The target is a gp53-like domain-containing protein from Enterobacterales, and the sequence used here may be a single domain of it. Its binding site is a set of strands with adjoining loops, and the binder is a 119-residue nanobody (VHH).

Target sequence: MMPVSRYLFIFLNVGLRDAVTGTESMLRIPAFINGQPGTYVIQTQTLTSNTSSGLIVFPEAFNNKCMIIIAVDYASAAVDNSRVRFNIPTKSQCEWFGQTMSVNPTPVSPSSWAWMAIGY

Starting nanobody: EVQLVESGGGLVQAGGSLRLFCAASGFTVSTSSVAWLRQAPGKRREWVALITKKGYIDYAKSVKDRFTISRDNAKNTVSLQMNSLKPEDTAIYFCAKVDPRTNSNSGSWGQGTQVTVSS

In silico complex, binder last:
């Protein structure tokens, strides 16, 4: 009969501690990043905003950097022409700006939209 | 109603120090994300410092190692200690609550406090 410590050793060796994990809004992918052990993190949020700008505070600050943030605007009608633009993100936050998709953009509140940030 | 009132601004010589305060009402600073932003004449508003509800602290590159954000939970305030001030730091400084449901800082404004750094 194998002792309990051998079962624990087997679990560690099949990479249960290194498994991809996640929630509805967060995905963690263990990896080697620039030659070092690390984790890619993908964070998302779907929301409705009533202002034309704001500050995304990431649910979890990235340890090193936010590599990219992107937005999706969920149009309620074919003539809905708003978009969300971003300032350069930091590890913990990103400013966002809602504006019309026109030759002379003006501030506008996005209705339903989402963002996804990828970093480590 | 969420309200924030900024104070502590003034005129200071380059190299000097100033401490700004953000008095919060209608919410608790210890469980909220609060940011400092600033707007210089003719420039867009820019983010300066953040303290998240989980206690992570982050700074804009231009102020890192010179500015320190902190919370005083007993007074329900957030402060910004500004050291080694430069003329480029001249701006109106605002604090804002970040609403996690909307990722919006509307309704969380201060009126701003003027900081002027002379050479």
């Amino acid at each position: 009969m194998m002792p309990v410590s051998r079962y624990l050793f087997i679990f560690l060796n099949v990479g249960l501690r290194d498994a991809v994990t996640g929630t509805e809004s967060m995905l963690r992918i263990p990896a080697f990043i620039n030659g070092q052990p690390g984790t890619y993190v993908i964070q998302t949020q779907t929301l409705t905003s009533n202002t034309s700008s704001g500050l995304i505070v990431f649910p979890e600050a990235f340890n090193n950097k936010c590599m990219i943030i992107i937005a999706v605007d969920y149009a309620s009608a074919a003539v809905d022409n708003s978009r969300v633009r971003f300032n350069i993100p930091t590890k913990s936050q990103c400013e966002w700006f809602g504006q019309t998709m026109s030759v002379n953009p003006t501030p506008v509140s996005p209705s339903s939209w989402a963002w996804m940030a990828i970093g480590y | 109603e969420v309200q924030l009132v900024e104070s502590g601004g003034g005129l200071v010589q380059a190299g000097g120090s100033l401490r700004l305060f953000c008095a919060a009402s209608g919410f608790t600073v210890s469980t909220s994300s609060v940011a400092w932003l600033r707007q210089a004449p003719g420039k867009r508003r820019e983010w300066v410092a953040l303290i998240t509800k989980k206690g992570y602290i982050d700074y804009a590159k231009s102020v890192k190692d010179r500015f320190t954000i902190s919370r005083d939970n007993a007074k329900n305030t957030v402060s910004l200690q500004m050291n080694s001030l430069k003329p480029e730091d001249t701006a109106i400084y605002f604090c804002a609550k970040v609403d996690p449901r909307t990722n919006s800082n509307s309704g969380s404004w201060g009126q701003g406090t003027q900081v002027t750094v002379s050479s």

Numbering is sequential along each chain and follows no antibody scheme. However plausible they look, all structures and binding effects here are computed, not measured.

In the starting model, binder S33, L50 and V98 gather around target V57, while CDR3 runs along target Q45, S49, T51 and L55. In CDR2, Y56 rests on target A61, and D58 hydrogen bonds to target T90 and S92. From the framework, W47 lies against target T90, Q93 and E95, and R44 forms a salt bridge with that same E95. Each step edits the best design so far, called the parent, and is compared with it.

## Step 1: P100H/N103Y

The CDR3 pair P100H/N103Y is predicted to impair binding. In the parent, P100 has a backbone hydrogen bond with target Q45. Binder N103 also bonds to Q45, nestles among target L47, L55 and I56, and has backbone bonds with L55 and W96. The variant has no reliable pose. The new rings may crowd this region, but their effects cannot be separated. The parent stays.

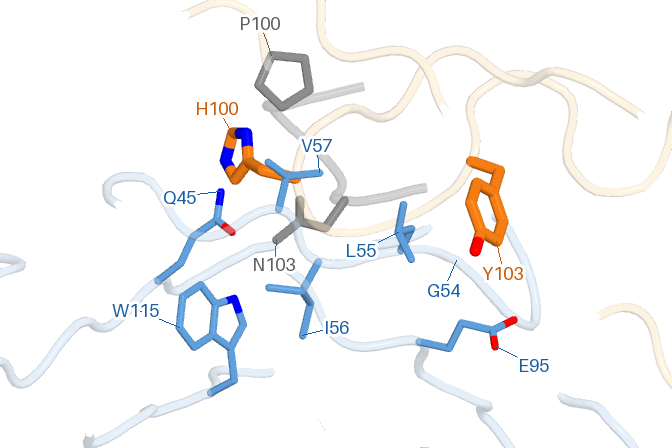
P100H/N103Y overlaid on the parent's pose near target Q45, L55 and I56, with old side chains gray, new ones orange and target residues blue. Throughout, dashed lines are the polar contacts of just the one model drawn; the discussion ignores those that don't recur across predictions.

## Step 2: D58S

With D58S in CDR2, predicted affinity falls sharply. The parent's aspartate hydrogen bonds to target T90 and S92, whose hydroxyls are good partners for a carboxylate. Serine is shorter and uncharged, so it probably cannot span them in the same way, though the variant's placement is too uncertain to show this. D58 is retained.

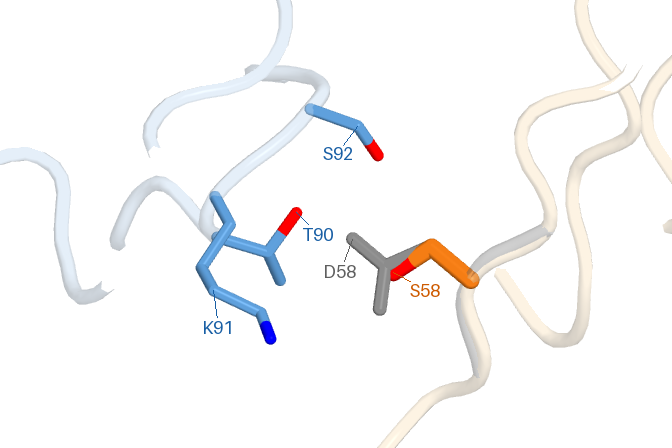
D58S superposed on the parent's pose beside target T90, K91 and S92.

## Step 3: S33D/N103L

S33D/N103L is far inferior by the score and is dropped. In the parent, S33 of CDR1 touches target V57, so aspartate would bring a charge against a hydrophobic side chain. Leucine at binder 103 is close to asparagine in size but lacks the amide to bond with target Q45. Either could be costly, and no dependable pose emerges to tell which.

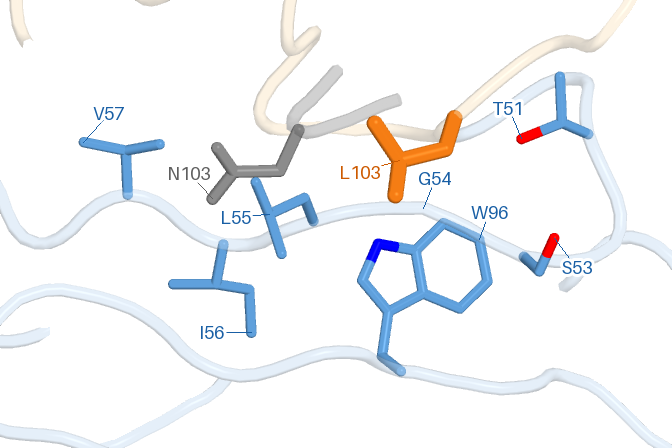
N103L placed in the parent's pose among target L55, I56, V57 and W96.

## Step 4: T52W/S106V

T52W/S106V is predicted to impair binding severely. The parent's T52, in CDR2, only grazes target V57, and S106, in CDR3, sits against target T51. The variant cannot be placed with confidence. Tryptophan may need more room than threonine leaves, or valine may suit the polar target loop less well than serine. Neither edit is kept.

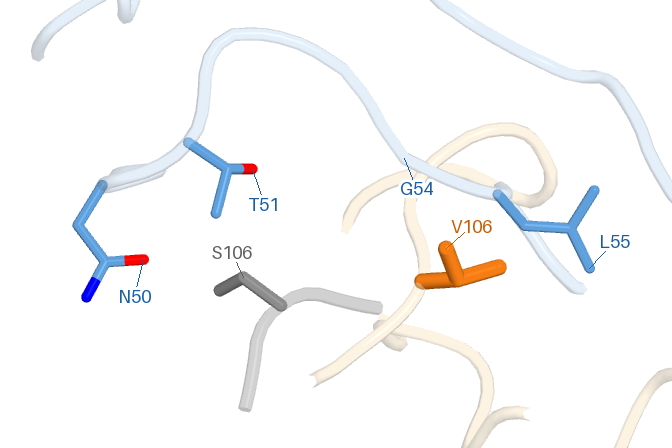
S106V overlaid on the parent's pose near target N50, T51, G54 and L55.

## Step 5: N103I/N105Q

Predicted affinity falls steeply with N103I/N105Q, so the parent stands. Isoleucine removes the amide that bonds to target Q45 and adds a branch close to the backbone, where the binder pairs with target L55. Binder N105 has only faint contact with target S53 and G54. That makes position 103 the likelier cause, but the edits come together and the new pose is unresolved.

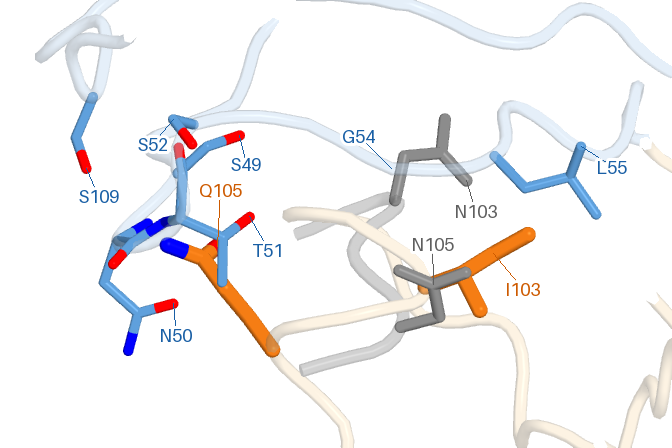
N103I/N105Q superposed on the parent's pose near target S49, T51, G54 and L55.

## Step 6: V98I/T102F

V98I/T102F leaves predicted affinity about level. In CDR3, the larger I98 keeps the contact with target V57 and also reaches L55. F102 merely brushes target L47, T48 and S49, without the backbone hydrogen bond that T102 has with S49. The backbone bond between binder N103 and target W96 disappears too. Added packing may offset the lost bonds, and the parent is unchanged.

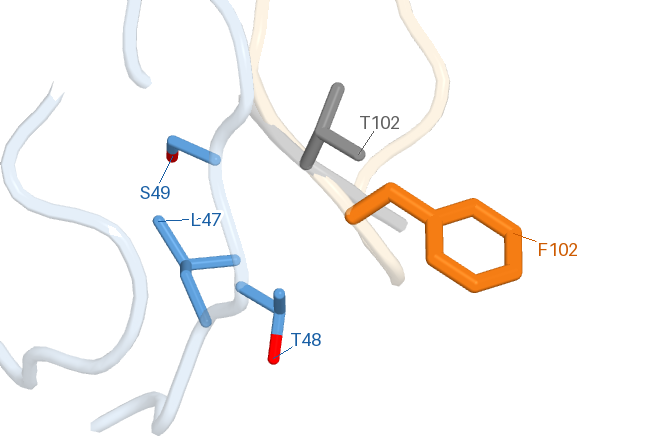
T102F beside target L47, T48 and S49.

## Step 7: K54L/Y56M

The CDR2 pair K54L/Y56M is inferior by the score. In the parent, K54 lies just within reach of target P59, and Y56 rests on target A61. The edits replace a charge and an aromatic ring with flexible hydrophobic chains, which may fit this loop poorly. Without a trustworthy pose the cause stays open, and both are discarded.

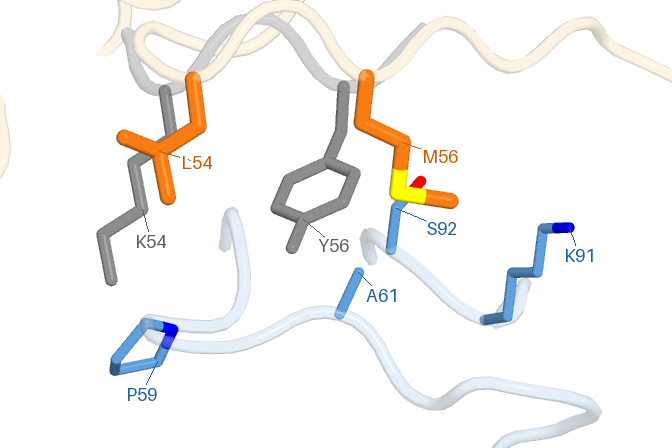
K54L/Y56M near target P59, A61, K91 and S92.

## Step 8: D58M/N103V

D58M/N103V is predicted to impair binding greatly and is not carried forward. Methionine cannot reproduce the aspartate's hydrogen bonds to target T90 and S92, nor valine the asparagine's bond to target Q45. The variant finds no convincing pose. Given step 2, losing D58 could be enough, so little can be concluded about the valine.

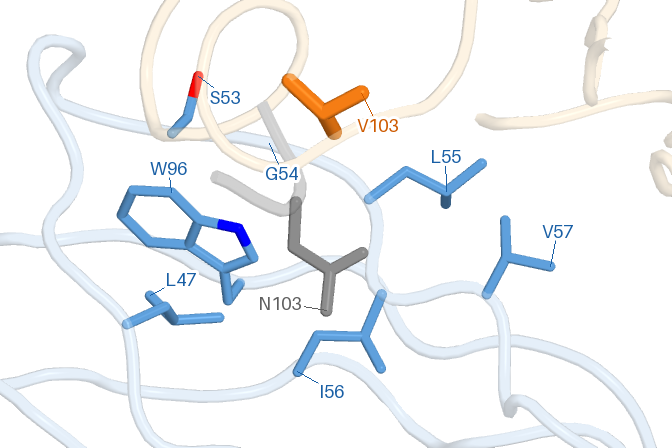
N103V placed in the parent's pose among target L47, L55, I56 and W96.

## Step 9: Y56V/N103G

With Y56V/N103G, predicted affinity rises, and the variant becomes the parent. V56 still rests on target A61, so that contact needs no ring. G103 gives up the asparagine's bond to target Q45 and its packing on L47, L55 and I56, yet keeps the backbone bonds with L55 and W96. Next door, binder T102 now settles against target T48.

The backbone bonds may be what matters at position 103, with glycine letting the loop fit more comfortably. The valine could also account for some or all of the gain.

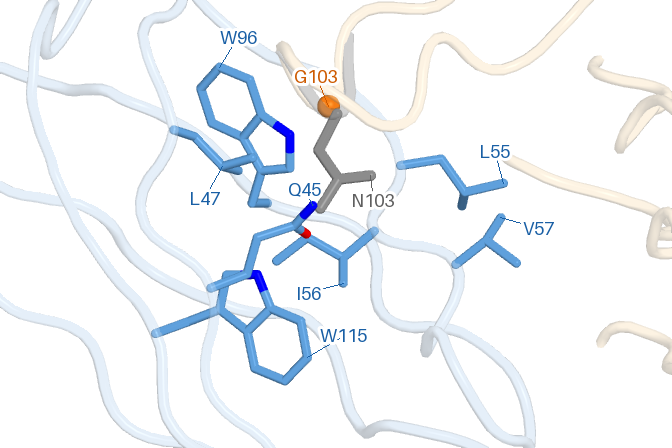
N103G among target Q45, L47, L55, I56 and W96.

## Step 10: L50F/D58L

L50F/D58L is far inferior to the new parent by the score and is set aside. The parent's L50, in CDR2, fits against target V57 and Q93, where phenylalanine may be too bulky. Leucine at binder 58 resembles aspartate in shape, but its side chain offers target T90 and S92 no hydrogen bond. The pose is again uncertain, as in the earlier variants lacking D58.

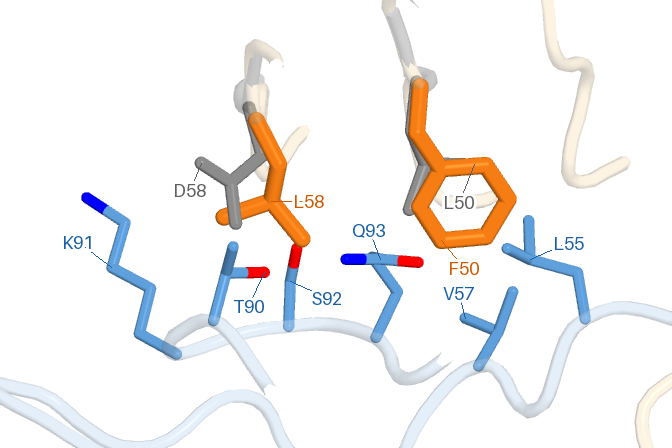
L50F/D58L overlaid on the parent's pose near target V57, T90, S92 and Q93.

## Step 11: I57V/R101N

I57V/R101N is predicted to improve binding, and both edits pass into the parent. In CDR2, binder V57 skims target K91 just as isoleucine does. In CDR3, N101 keeps the arginine's slight contact with target L47 and T48 and comes marginally within reach of Q45. These contacts do not explain the gain. Shortening peripheral side chains or removing a positive charge might help, but neither edit is tested alone.

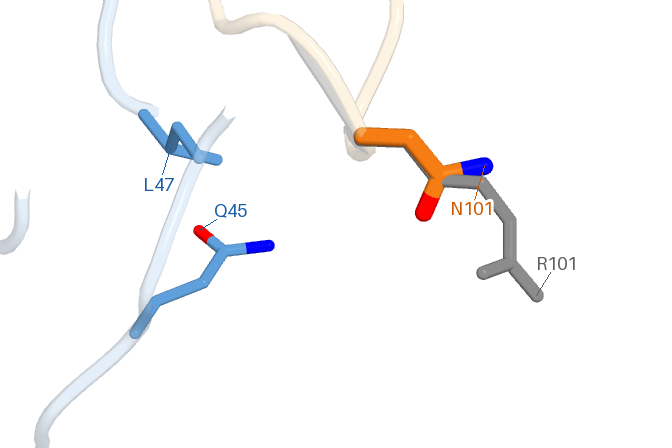
R101N beside target Q45 and L47.

## Step 12: T102N/G103Y

Predicted affinity falls with T102N/G103Y. The parent's T102 leans on target T48 and has a backbone bond with S49, whereas N102 holds no lasting contact. Y103 takes up packing on target T48 but loses the glycine's backbone bonds with L55 and W96, and binder S104 stops packing against target T51. The pattern suggests that CDR3 is unseated, perhaps because the ring cannot fit where glycine sits. The parent stays.

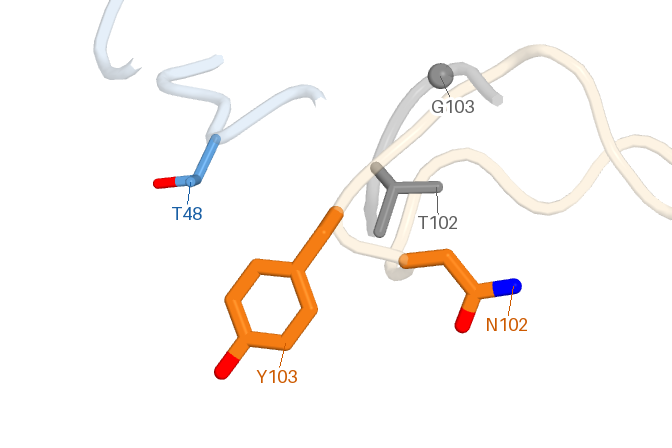
T102N/G103Y near target T48, with the parent superposed on the variant's pose.

## Step 13: V57Y/S104K

The binder edits V57Y/S104K are roughly neutral by the score. Y57 is as loosely associated with target K91 as valine is, so the ring adds no evident interface. K104 still lies against target T51 but lacks the serine's hydrogen bonds to N50 and T51. Binder N105 meanwhile gains packing on target G54, which may compensate. Neither edit is adopted.

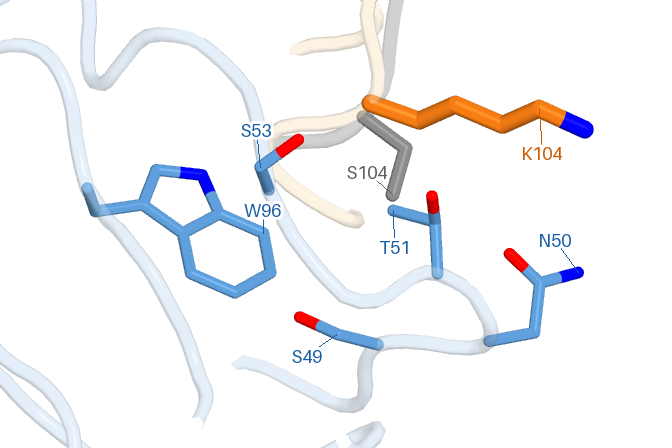
S104K near target S49, N50, T51 and S53.

## Step 14: D58H/V98I

D58H/V98I is predicted to impair binding heavily, and the parent is kept. Its D58 bonds to target T90 and S92, including the backbone of S92, while V98 contacts target L55 and V57. The variant has no well-defined pose. Since V98I is part of a neutral pair in step 6, suspicion falls on the histidine, which is bulkier than aspartate and carries no negative charge.

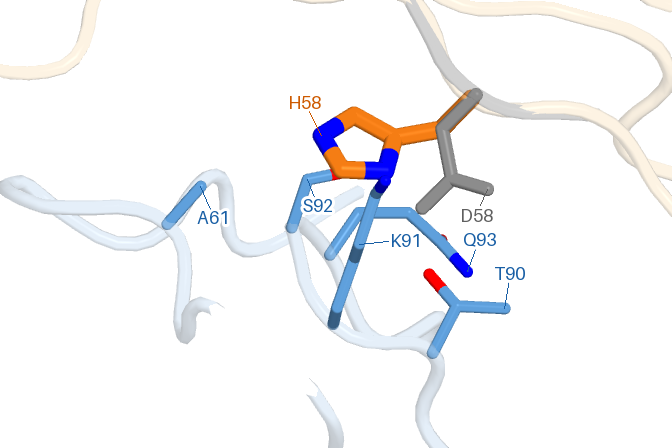
D58H placed in the parent's pose near target T90, K91, S92 and Q93.

## Step 15: D58N

With D58N alone, predicted affinity falls a long way. Asparagine nearly matches aspartate in size and shape, but it is neutral and replaces an accepting oxygen with a donor group. Even this small change leaves no reliable pose, which suggests that target T90 and S92 need the carboxylate itself. Nearby target K91 may also favor the charge. D58 stays.

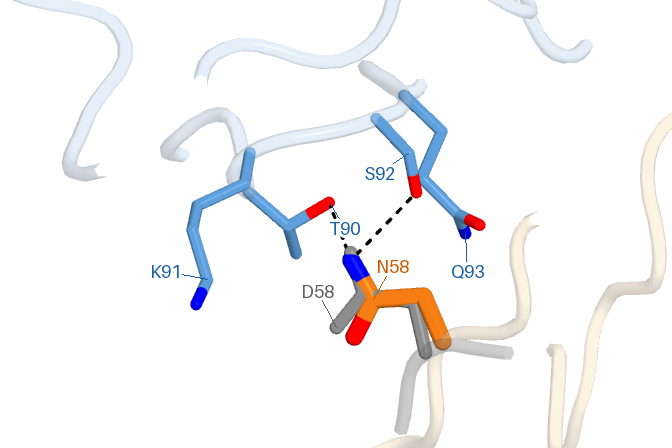
D58N beside target T90, K91, S92 and Q93.

## Step 16: N105Y

N105Y is superior by the score and joins the parent. The asparagine in CDR3 hardly reaches target G54 and L55, while the tyrosine packs against both. Glycine leaves the target backbone open to a flat ring, and leucine offers a hydrophobic neighbor. The gain belongs to this single edit and probably comes from covering that patch.

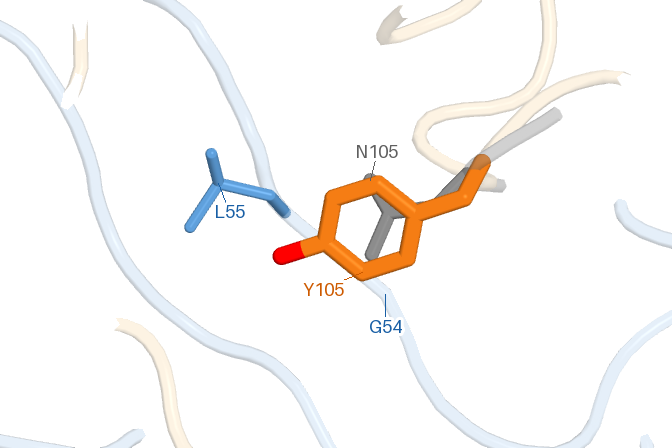
N105Y beside target G54 and L55.

## Step 17: V98Y

V98Y is predicted to impair binding severely and is rejected. The parent's valine sits against target L55 and V57. Tyrosine keeps V57, trades L55 for P59 and hydrogen bonds to target Q45, and the nanobody shifts. Packing is lost between binder S33 and target V57, binder R44 and target F97, and binder W47 and target L55.

In the new pose, binder W47 bonds to target Q93, and binder K54 gains a salt bridge with target E60 while nearing the like charge of target R28. The ring seems too large for this position, and the new polar contacts apparently do not repay the disrupted packing.

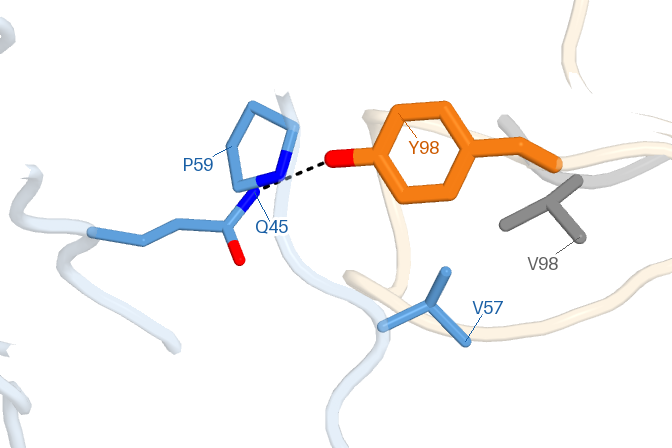
V98Y near target Q45, V57 and P59, with the parent overlaid on the variant's pose.

## The resulting design

The best design overall is the variant from step 16, carrying Y56V/I57V/R101N/N103G/N105Y. It is far superior to the start by the score, and its interface is predicted with confidence.

Final nanobody: EVQLVESGGGLVQAGGSLRLFCAASGFTVSTSSVAWLRQAPGKRREWVALITKKGVVDYAKSVKDRFTISRDNAKNTVSLQMNSLKPEDTAIYFCAKVDPNTGSYSGSWGQGTQVTVSS

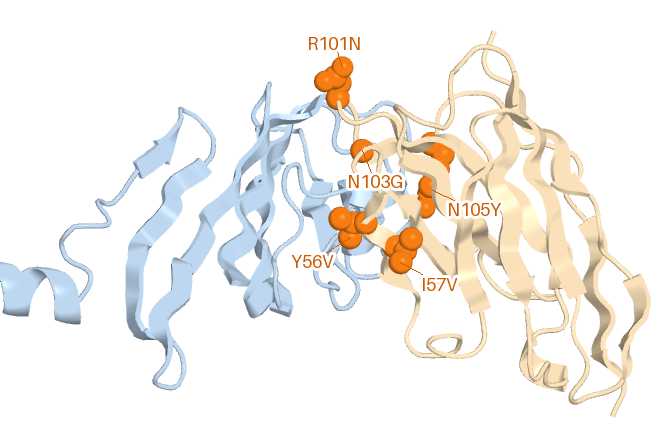
The whole final complex, with the target pale blue, the binder pale orange and side chains that differ from the start as orange spheres.

## What the target wants

The predictions most clearly favor aspartate at binder 58, facing target T90 and S92. Every variant without it fares far worse, including the single edits to serine and asparagine.

Around target L55 and V57, they favor compact side chains: binder S33, L50 and V98, with isoleucine apparently tolerated at 98. Framework W47 and R44 extend the interface to target E95 and F97, though neither is varied. Binder K54 bonds to the backbone of target P59, and valine at binder 56 suffices to cover target A61.

In CDR3, they favor a loop held by backbone hydrogen bonds, from P100 to target Q45, T102 to target S49, and G103 to target L55 and W96. Small hydroxyl residues at binder 102 and 104 suit target T48 and T51, although each is replaced in a neutral pair. Tyrosine at binder 105 is favored over asparagine against target G54 and L55.

The predictions argue against replacing D58 or putting tyrosine at 98. More tentatively, since these edits always come in pairs, they disfavor aliphatic or aromatic side chains at binder 103, a negative charge at 33, and large rings at 50 and 52.